# Fitting a nanobody loop to a sulfur carrier protein

Let's begin with a methionine. It sits on a strand of our target, the sulfur carrier subunit of molybdopterin synthase from Betaproteobacteria, and the CDR3 loop of our starting nanobody lies against it.

Here is the target: MKIQLRFFAALREKLGVSQESIDIPDDIKTIDDLKNYLCKRNALWSEVLAGNQVIRCALNQVMVDSSTPLSDDAEVAFFPPVTGG

And here is the starting nanobody, our binder: EVQLLESGGGEVQPGGSLRLSCAASGFTFSDYAMSWYRQAPGKQREWVSTIFSSGSTYYAESVKGRFTISRDNAKNTLYLQMSSLRAEDTAVYYCAAIDSDDEDYEYTFIDPNGYWGQGTLVTVKP

Predicted starting complex, target first:
Amino acid sequence: MKIQLRFFAALREKLGVSQESIDIPDDIKTIDDLKNYLCKRNALWSEVLAGNQVIRCALNQVMVDSSTPLSDDAEVAFFPPVTGG
Amino acid sequence: EVQLLESGGGEVQPGGSLRLSCAASGFTFSDYAMSWYRQAPGKQREWVSTIFSSGSTYYAESVKGRFTISRDNAKNTLYLQMSSLRAEDTAVYYCAAIDSDDEDYEYTFIDPNGYWGQGTLVTVKP
Repeated sequence: MKIQLRFFAALREKLGVSQESIDIPDDIKTIDDLKNYLCKRNALWSEVLAGNQVIRCALNQVMVDSSTPLSDDAEVAFFPPVTGG
Repeated sequence: EVQLLESGGGEVQPGGSLRLSCAASGFTFSDYAMSWYRQAPGKQREWVSTIFSSGSTYYAESVKGRFTISRDNAKNTLYLQMSSLRAEDTAVYYCAAIDSDDEDYEYTFIDPNGYWGQGTLVTVKP
């Protein structure tokens, strides 16, 4: 399954990556599964994506819950929580 | 009771112009970033333009130089001046209030739980 990753704001700065195209195993089903998969890259990815703060996500530019199923060629974006009202 | 009411849609020839309006009520309009989105038949809704409370404006690449977003905080009204219209601009146009006035937030994304108008149809004849 091919996924287009996007990272915004502090996540982009901490990871040093703004976008990336990846191929993932077909047993990665949801955005939560994808986050766990990426955390296995190294300690930095684990600290940034699996930390205590809630990370917001979007699928194909629509904000969704992280339990949302992935689809082939989907764009998945991660960004920090909204800071204003 | 947040309300957003779009108007100004209609039929226009290619190269023509339209001005859309969005009347807002039920919230402090001047504190919010405001956006236009559009949805063509059979397509997903897409971001068109955003104006922040600071007056900063941003546009989708497909509309830069042709569309101008503006706001009148005294009238609680958002505007979209569209010119040099093309067939590809045919869509239902939606007004939205953005949950954050922070320009570092990803303001182009669609929030299904956000505040949306009912839409106004713009048809550019082939």

We number sequentially along each chain, without an antibody scheme, which makes that methionine target Met63. Binder residues Phe109 through Pro112 gather around it, while binder Tyr105 hydrogen-bonds to target Arg56 and leans on target Phe79 and Val82.

Every structure and every effect on binding here is computed, and none has been tested by experiment. Each variant is made from the running best, and changes lie in the binder's CDR3 unless I say otherwise.

## 1. P112V

Binder Pro112 rests on target Val62 and Met63. P112V, when placed in the running best, unfavorably shifts predicted binding. The variant has no reliable pose, so we can't read its contacts. Valine is also small and nonpolar, which suggests that proline's ring, with its restraint on the backbone, matters here.

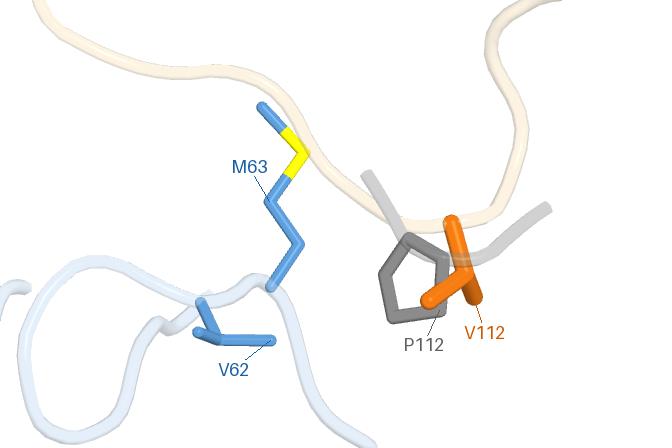
P112V is laid onto the earlier pose, with the old side chain gray, the new one orange, and target Val62 and Met63 blue. These views use one predicted model apiece and draw its polar contacts as dashes; the text counts only contacts that most of the models share.

## 2. F109Y

Binder Phe109 nestles among target Phe8, Ala58, Gln61, Met63, Ala77 and Phe79. When F109Y is introduced, modelled binding is left essentially unchanged. Tyrosine keeps most of those neighbours, loses Met63 and hydrogen-bonds to target Glu75. That bond may only repay the cost of taking polar groups out of water. We keep phenylalanine.

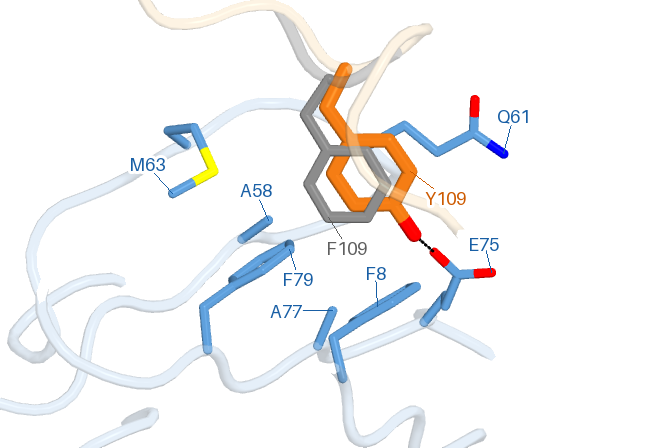
F109Y appears among target Phe8, Ala58, Gln61, Met63, Glu75, Ala77 and Phe79.

## 3. E106M

Binder Glu106 only grazes target Met63. So, the E106M variant versus the running best: the variant is predicted to bind tighter. Methionine reaches target Phe8 and Phe79, although binder Tyr105 loses its hydrogen bond to target Arg56. A nonpolar chain probably suits those aromatic rings better than a carboxylate does. We carry E106M forward.

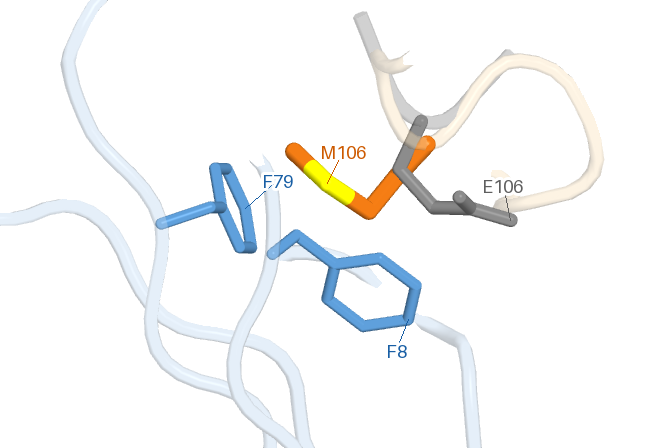
E106M is shown with target Phe8 and Phe79.

## 4. D99K+I110P

Binder Asp99 touches target Val82, and binder Ile110 makes backbone hydrogen bonds with target Gln61 and Met63. D99K+I110P: a much worse binder in the prediction, with no dependable pose. Proline lacks the amide hydrogen that backbone pairing uses, so it is a natural suspect, but we can't separate its effect from the charge reversal at 99.

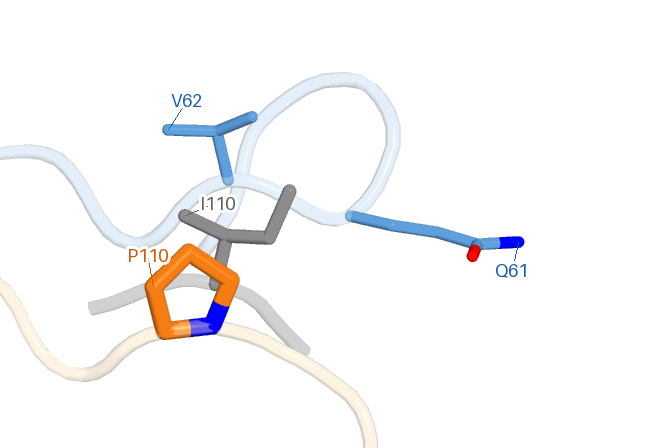
I110P is overlaid on the earlier pose beside target Gln61 and Val62.

## 5. D31S+Y105I

Binder Asp31, in CDR1, has no lasting contact with the target, while binder Tyr105 lies against target Val82. Computed binding by the D31S+Y105I variant trails far behind that of the running best. No convincing placement emerges. Losing the tyrosine seems the likelier cause, since it sits at the interface, though neither change is tried alone.

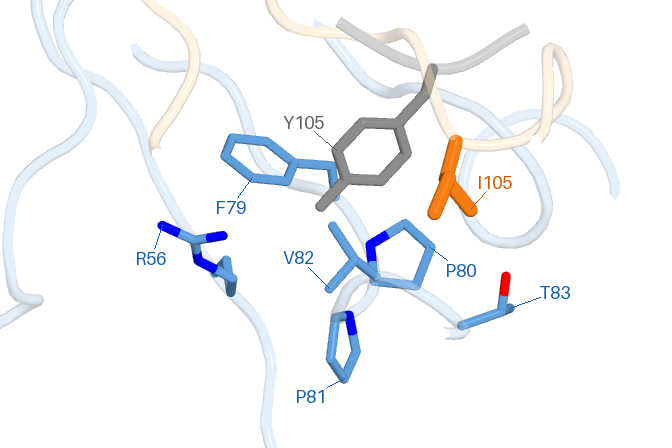
Y105I is set on the earlier pose, with target residues including Arg56, Phe79 and Val82.

## 6. P112Y

We return to binder Pro112, against target Val62 and Met63. Placing P112Y in the running best shifts predicted binding sharply for the worse, and the pose becomes uncertain. Tyrosine adds bulk and releases the backbone, and either could unseat this end of the loop.

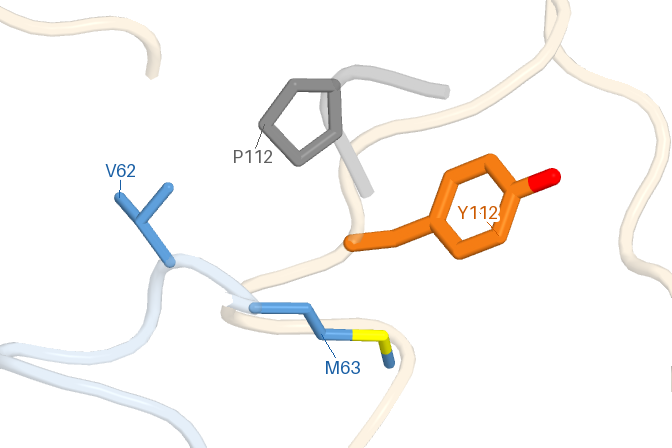
P112Y is superposed on the earlier pose by target Val62 and Met63.

## 7. F109R+P112D

Binder Phe109 covers the patch around target Phe8, Ala58 and Ala77, and binder Pro112 meets target Val62 and Met63. When F109R+P112D is introduced, modelled binding is greatly weakened. We get no trustworthy contacts. Both changes bring charge to largely nonpolar surfaces, which is probably costly, but their shares are unknown.

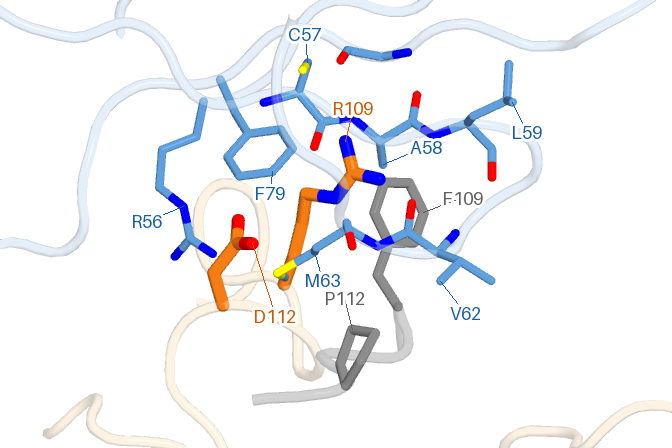
F109R+P112D is laid onto the earlier pose, with target residues including Ala58, Val62, Met63 and Phe79.

## 8. Y105M

Now binder Tyr105, which touches target Val82, changes alone. So, Y105M versus the running best: the variant is expected to bind far more weakly. It can't be placed reliably. Methionine is hydrophobic too, so the position may need tyrosine's flat ring or its hydroxyl, a reading that also fits the variant carrying isoleucine.

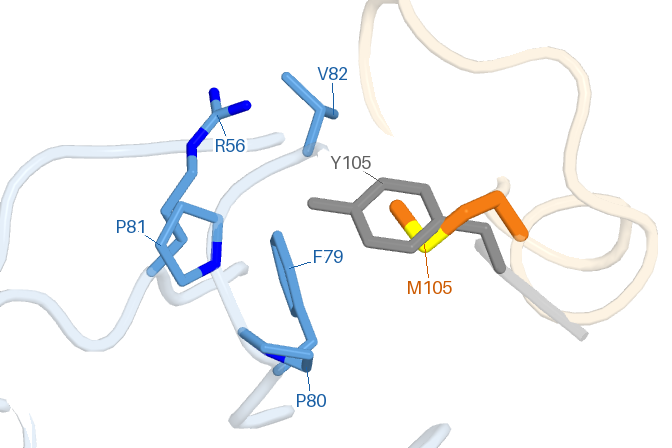
Y105M is overlaid on the earlier pose near target Arg56 and Phe79 through Val82.

## 9. P112F

Here phenylalanine replaces the binder proline that contacts target Val62 and Met63. P112F: a far worse predicted binder, without a settled pose. Tyrosine's hydroxyl therefore seems not to have been the main trouble. Every replacement here removes proline's backbone restraint, and large rings may add crowding.

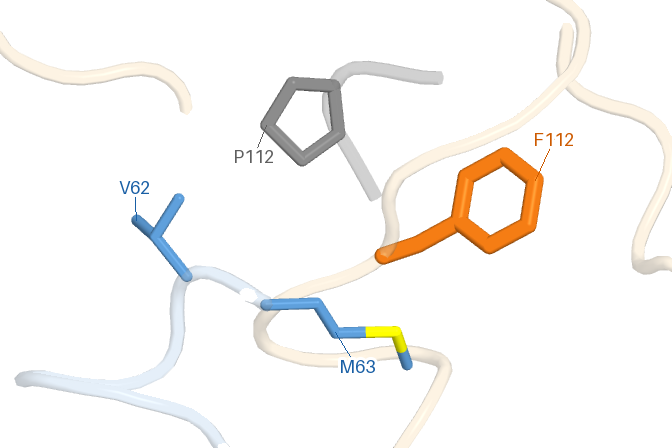
P112F is set on the earlier pose next to target Val62 and Met63.

## 10. D104F+M106P

Binder Asp104 sits near target Glu13, another negative charge, and binder Met106 lies on target Phe8 and Phe79. Predicted binding by the D104F+M106P variant far surpasses that of the running best.

Binder Phe104 now makes a backbone hydrogen bond with target Ala9, and Pro106 keeps both aromatic partners, while binder Phe109 lets go of target Phe79. Removing the acid may relieve repulsion, and proline may hold the loop in a shape that permits the new bond. The credit belongs to the pair, and we carry both forward.

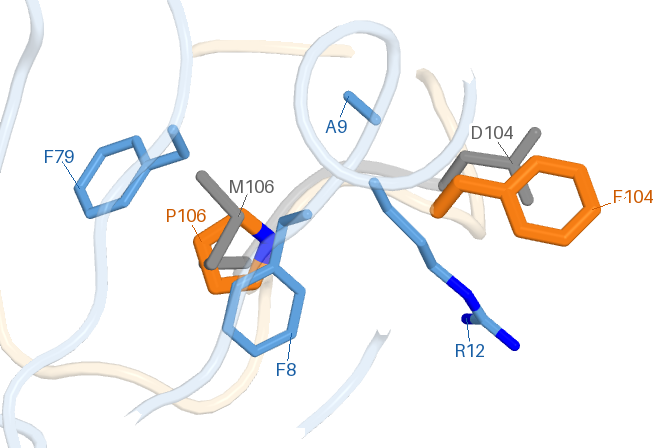
D104F+M106P is shown with target Phe8, Ala9, Arg12 and Phe79.

## 11. P106E

Binder Pro106, on target Phe8 and Phe79, goes back to the original glutamate. P106E, placed in the running best, shifts computed binding very unfavorably.

Glutamate touches target Met63, Phe79 and Val82, and its neighbours rearrange. Binder Tyr105 trades target Met63 for Phe8, and binder Phe109 regains target Phe79. The backbone bond to target Ala9 disappears, as does a salt bridge from binder Asp111 to target Arg56. So Phe104 alone doesn't secure that backbone bond, which seems to depend on what occupies 106.

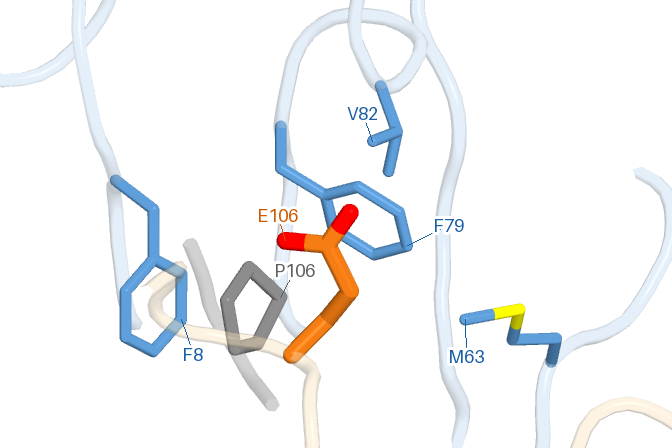
P106E appears with target Phe8, Met63, Phe79 and Val82.

## 12. S100G+P106E

Binder Ser100 rests on target Val82, and binder Pro106 on target Phe8 and Phe79. When S100G+P106E is introduced, predicted binding is severely weakened. Glycine only brushes target Val82 and Thr83, and binder Asp99 loses Val82. Glutamate sits as it did before, and the bond to target Ala9 again goes. P106E alone could explain the drop, so we learn little about glycine.

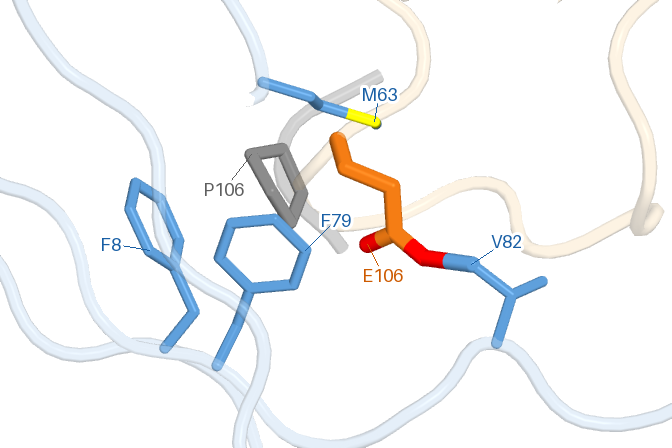
This variant's P106E is drawn beside target Phe8, Met63, Phe79 and Val82.

## 13. F104Y+P106G

Binder Phe104 bonds through its backbone to target Ala9, while binder Pro106 meets target Phe8 and Phe79. So, F104Y+P106G versus the running best: modelled binding is much weaker. The pose is too doubtful to interpret. Glycine offers neither proline's packing surface nor its stiffness, a plausible cause, though the added hydroxyl at 104 may contribute.

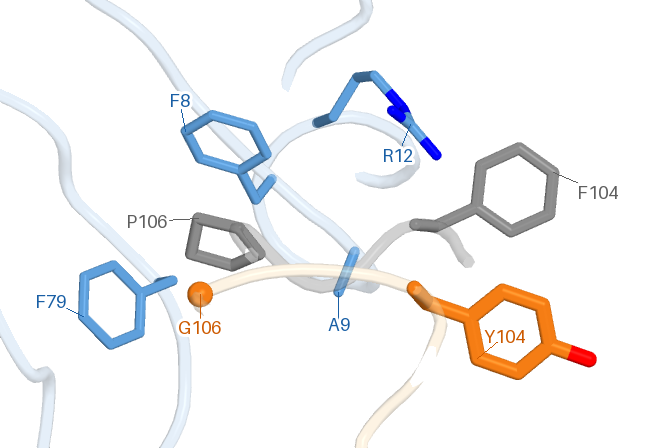
F104Y+P106G is shown with target Phe8, Ala9, Arg12 and Phe79.

## 14. F109R

Binder Phe109 now contacts target Phe8, Ala58, Gln61, Met63 and Ala77. F109R: a much poorer binder, by prediction, with no credible pose. This time arginine comes alone. Even with target Glu75 nearby, a long, charged side chain seems ill suited to a patch that accepts either phenylalanine or tyrosine.

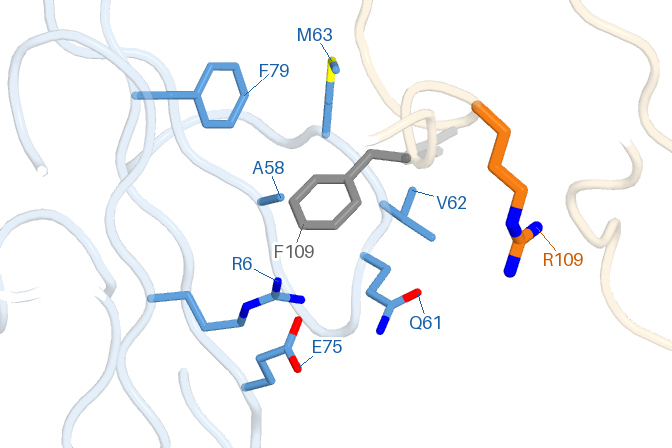
F109R is superposed on the earlier pose, with target residues including Arg6, Ala58, Met63 and Glu75.

## 15. I110L

Binder Ile110 pairs its backbone with target Gln61 and Met63 and sets its side chain against target Val62. Expected binding by the I110L variant falls far short of that of the running best. The binder shifts, leucine merely skims target Met63, and binder Tyr105 loses its contact there. Isoleucine branches next to the backbone, which favors an extended strand, so moving that branch may be what undoes the pairing.

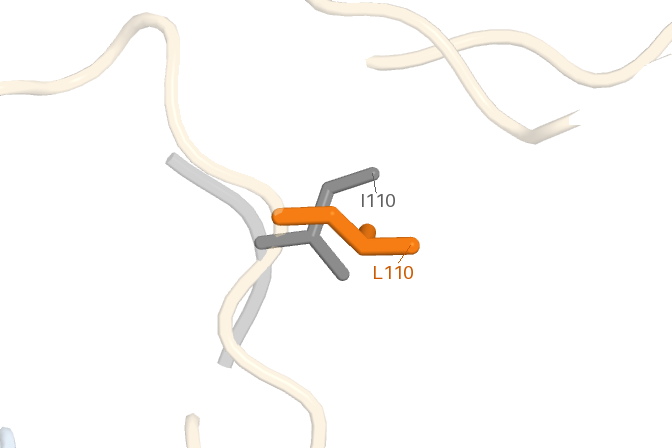
I110L is shown with the old binder laid onto the new pose and no target residue near enough to draw.

## 16. I110Q

Glutamine now replaces binder Ile110, along target Gln61, Val62 and Met63. I110Q, when placed in the running best, moves predicted binding steeply downward, leaving no clear pose. Glutamine could still make backbone bonds, so the likely loss is isoleucine's nonpolar, beta-branched shape.

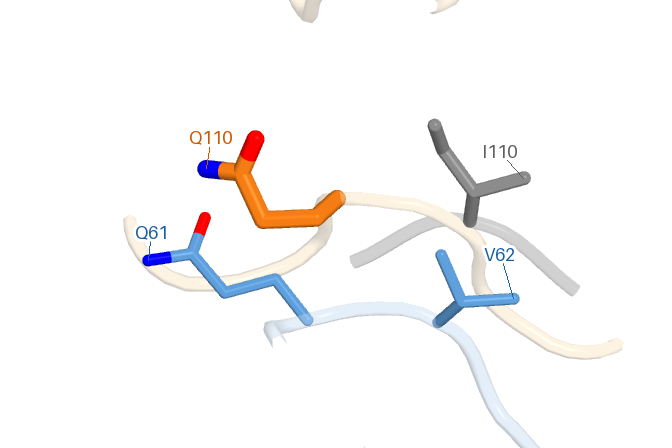
I110Q is laid onto the earlier pose beside target Gln61 and Val62.

## What this target wants

The overall best is variant 10, which differs from the start by D104F+E106P: EVQLLESGGGEVQPGGSLRLSCAASGFTFSDYAMSWYRQAPGKQREWVSTIFSSGSTYYAESVKGRFTISRDNAKNTLYLQMSSLRAEDTAVYYCAAIDSDDEFYPYTFIDPNGYWGQGTLVTVKP

It is predicted to bind far better than the starting design, with moderate confidence in the modelled interface.

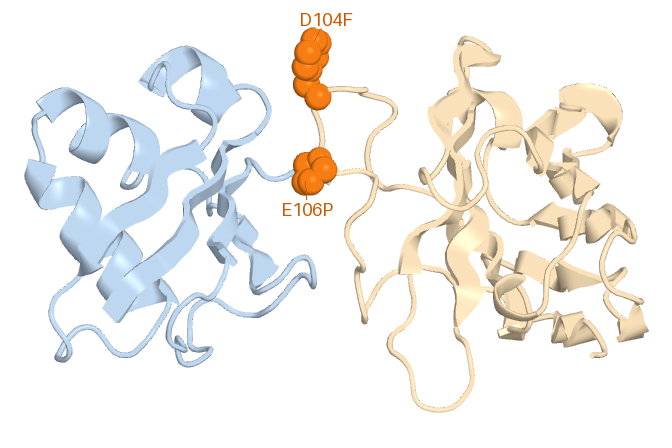
The whole final complex has the target pale blue, the binder pale orange, and the side chains of D104F+E106P as orange spheres.

The predictions favor a CDR3 that pairs its backbone with the target and covers the nonpolar surface alongside. They favor isoleucine at binder position 110, running along target Gln61 to Met63, and proline at 112, resting on target Val62 and Met63. Position 109 calls for an aromatic ring, phenylalanine or tyrosine, and 105 for tyrosine against target Met63, Phe79 and Val82.

They also favor binder Phe104 together with Pro106, which supply the backbone bond to target Ala9 and cover target Phe8 and Phe79. Binder Asp111 forms a salt bridge with target Arg56, and binder Asp99 and Ser100 touch target Val82, but no variant isolates their worth.

Finally, the predictions argue against glutamate at 106, arginine at 109, and giving up either proline or the ring at 105. Be wary even of swaps that look conservative, because at 110 just moving a methyl group brings a large predicted loss.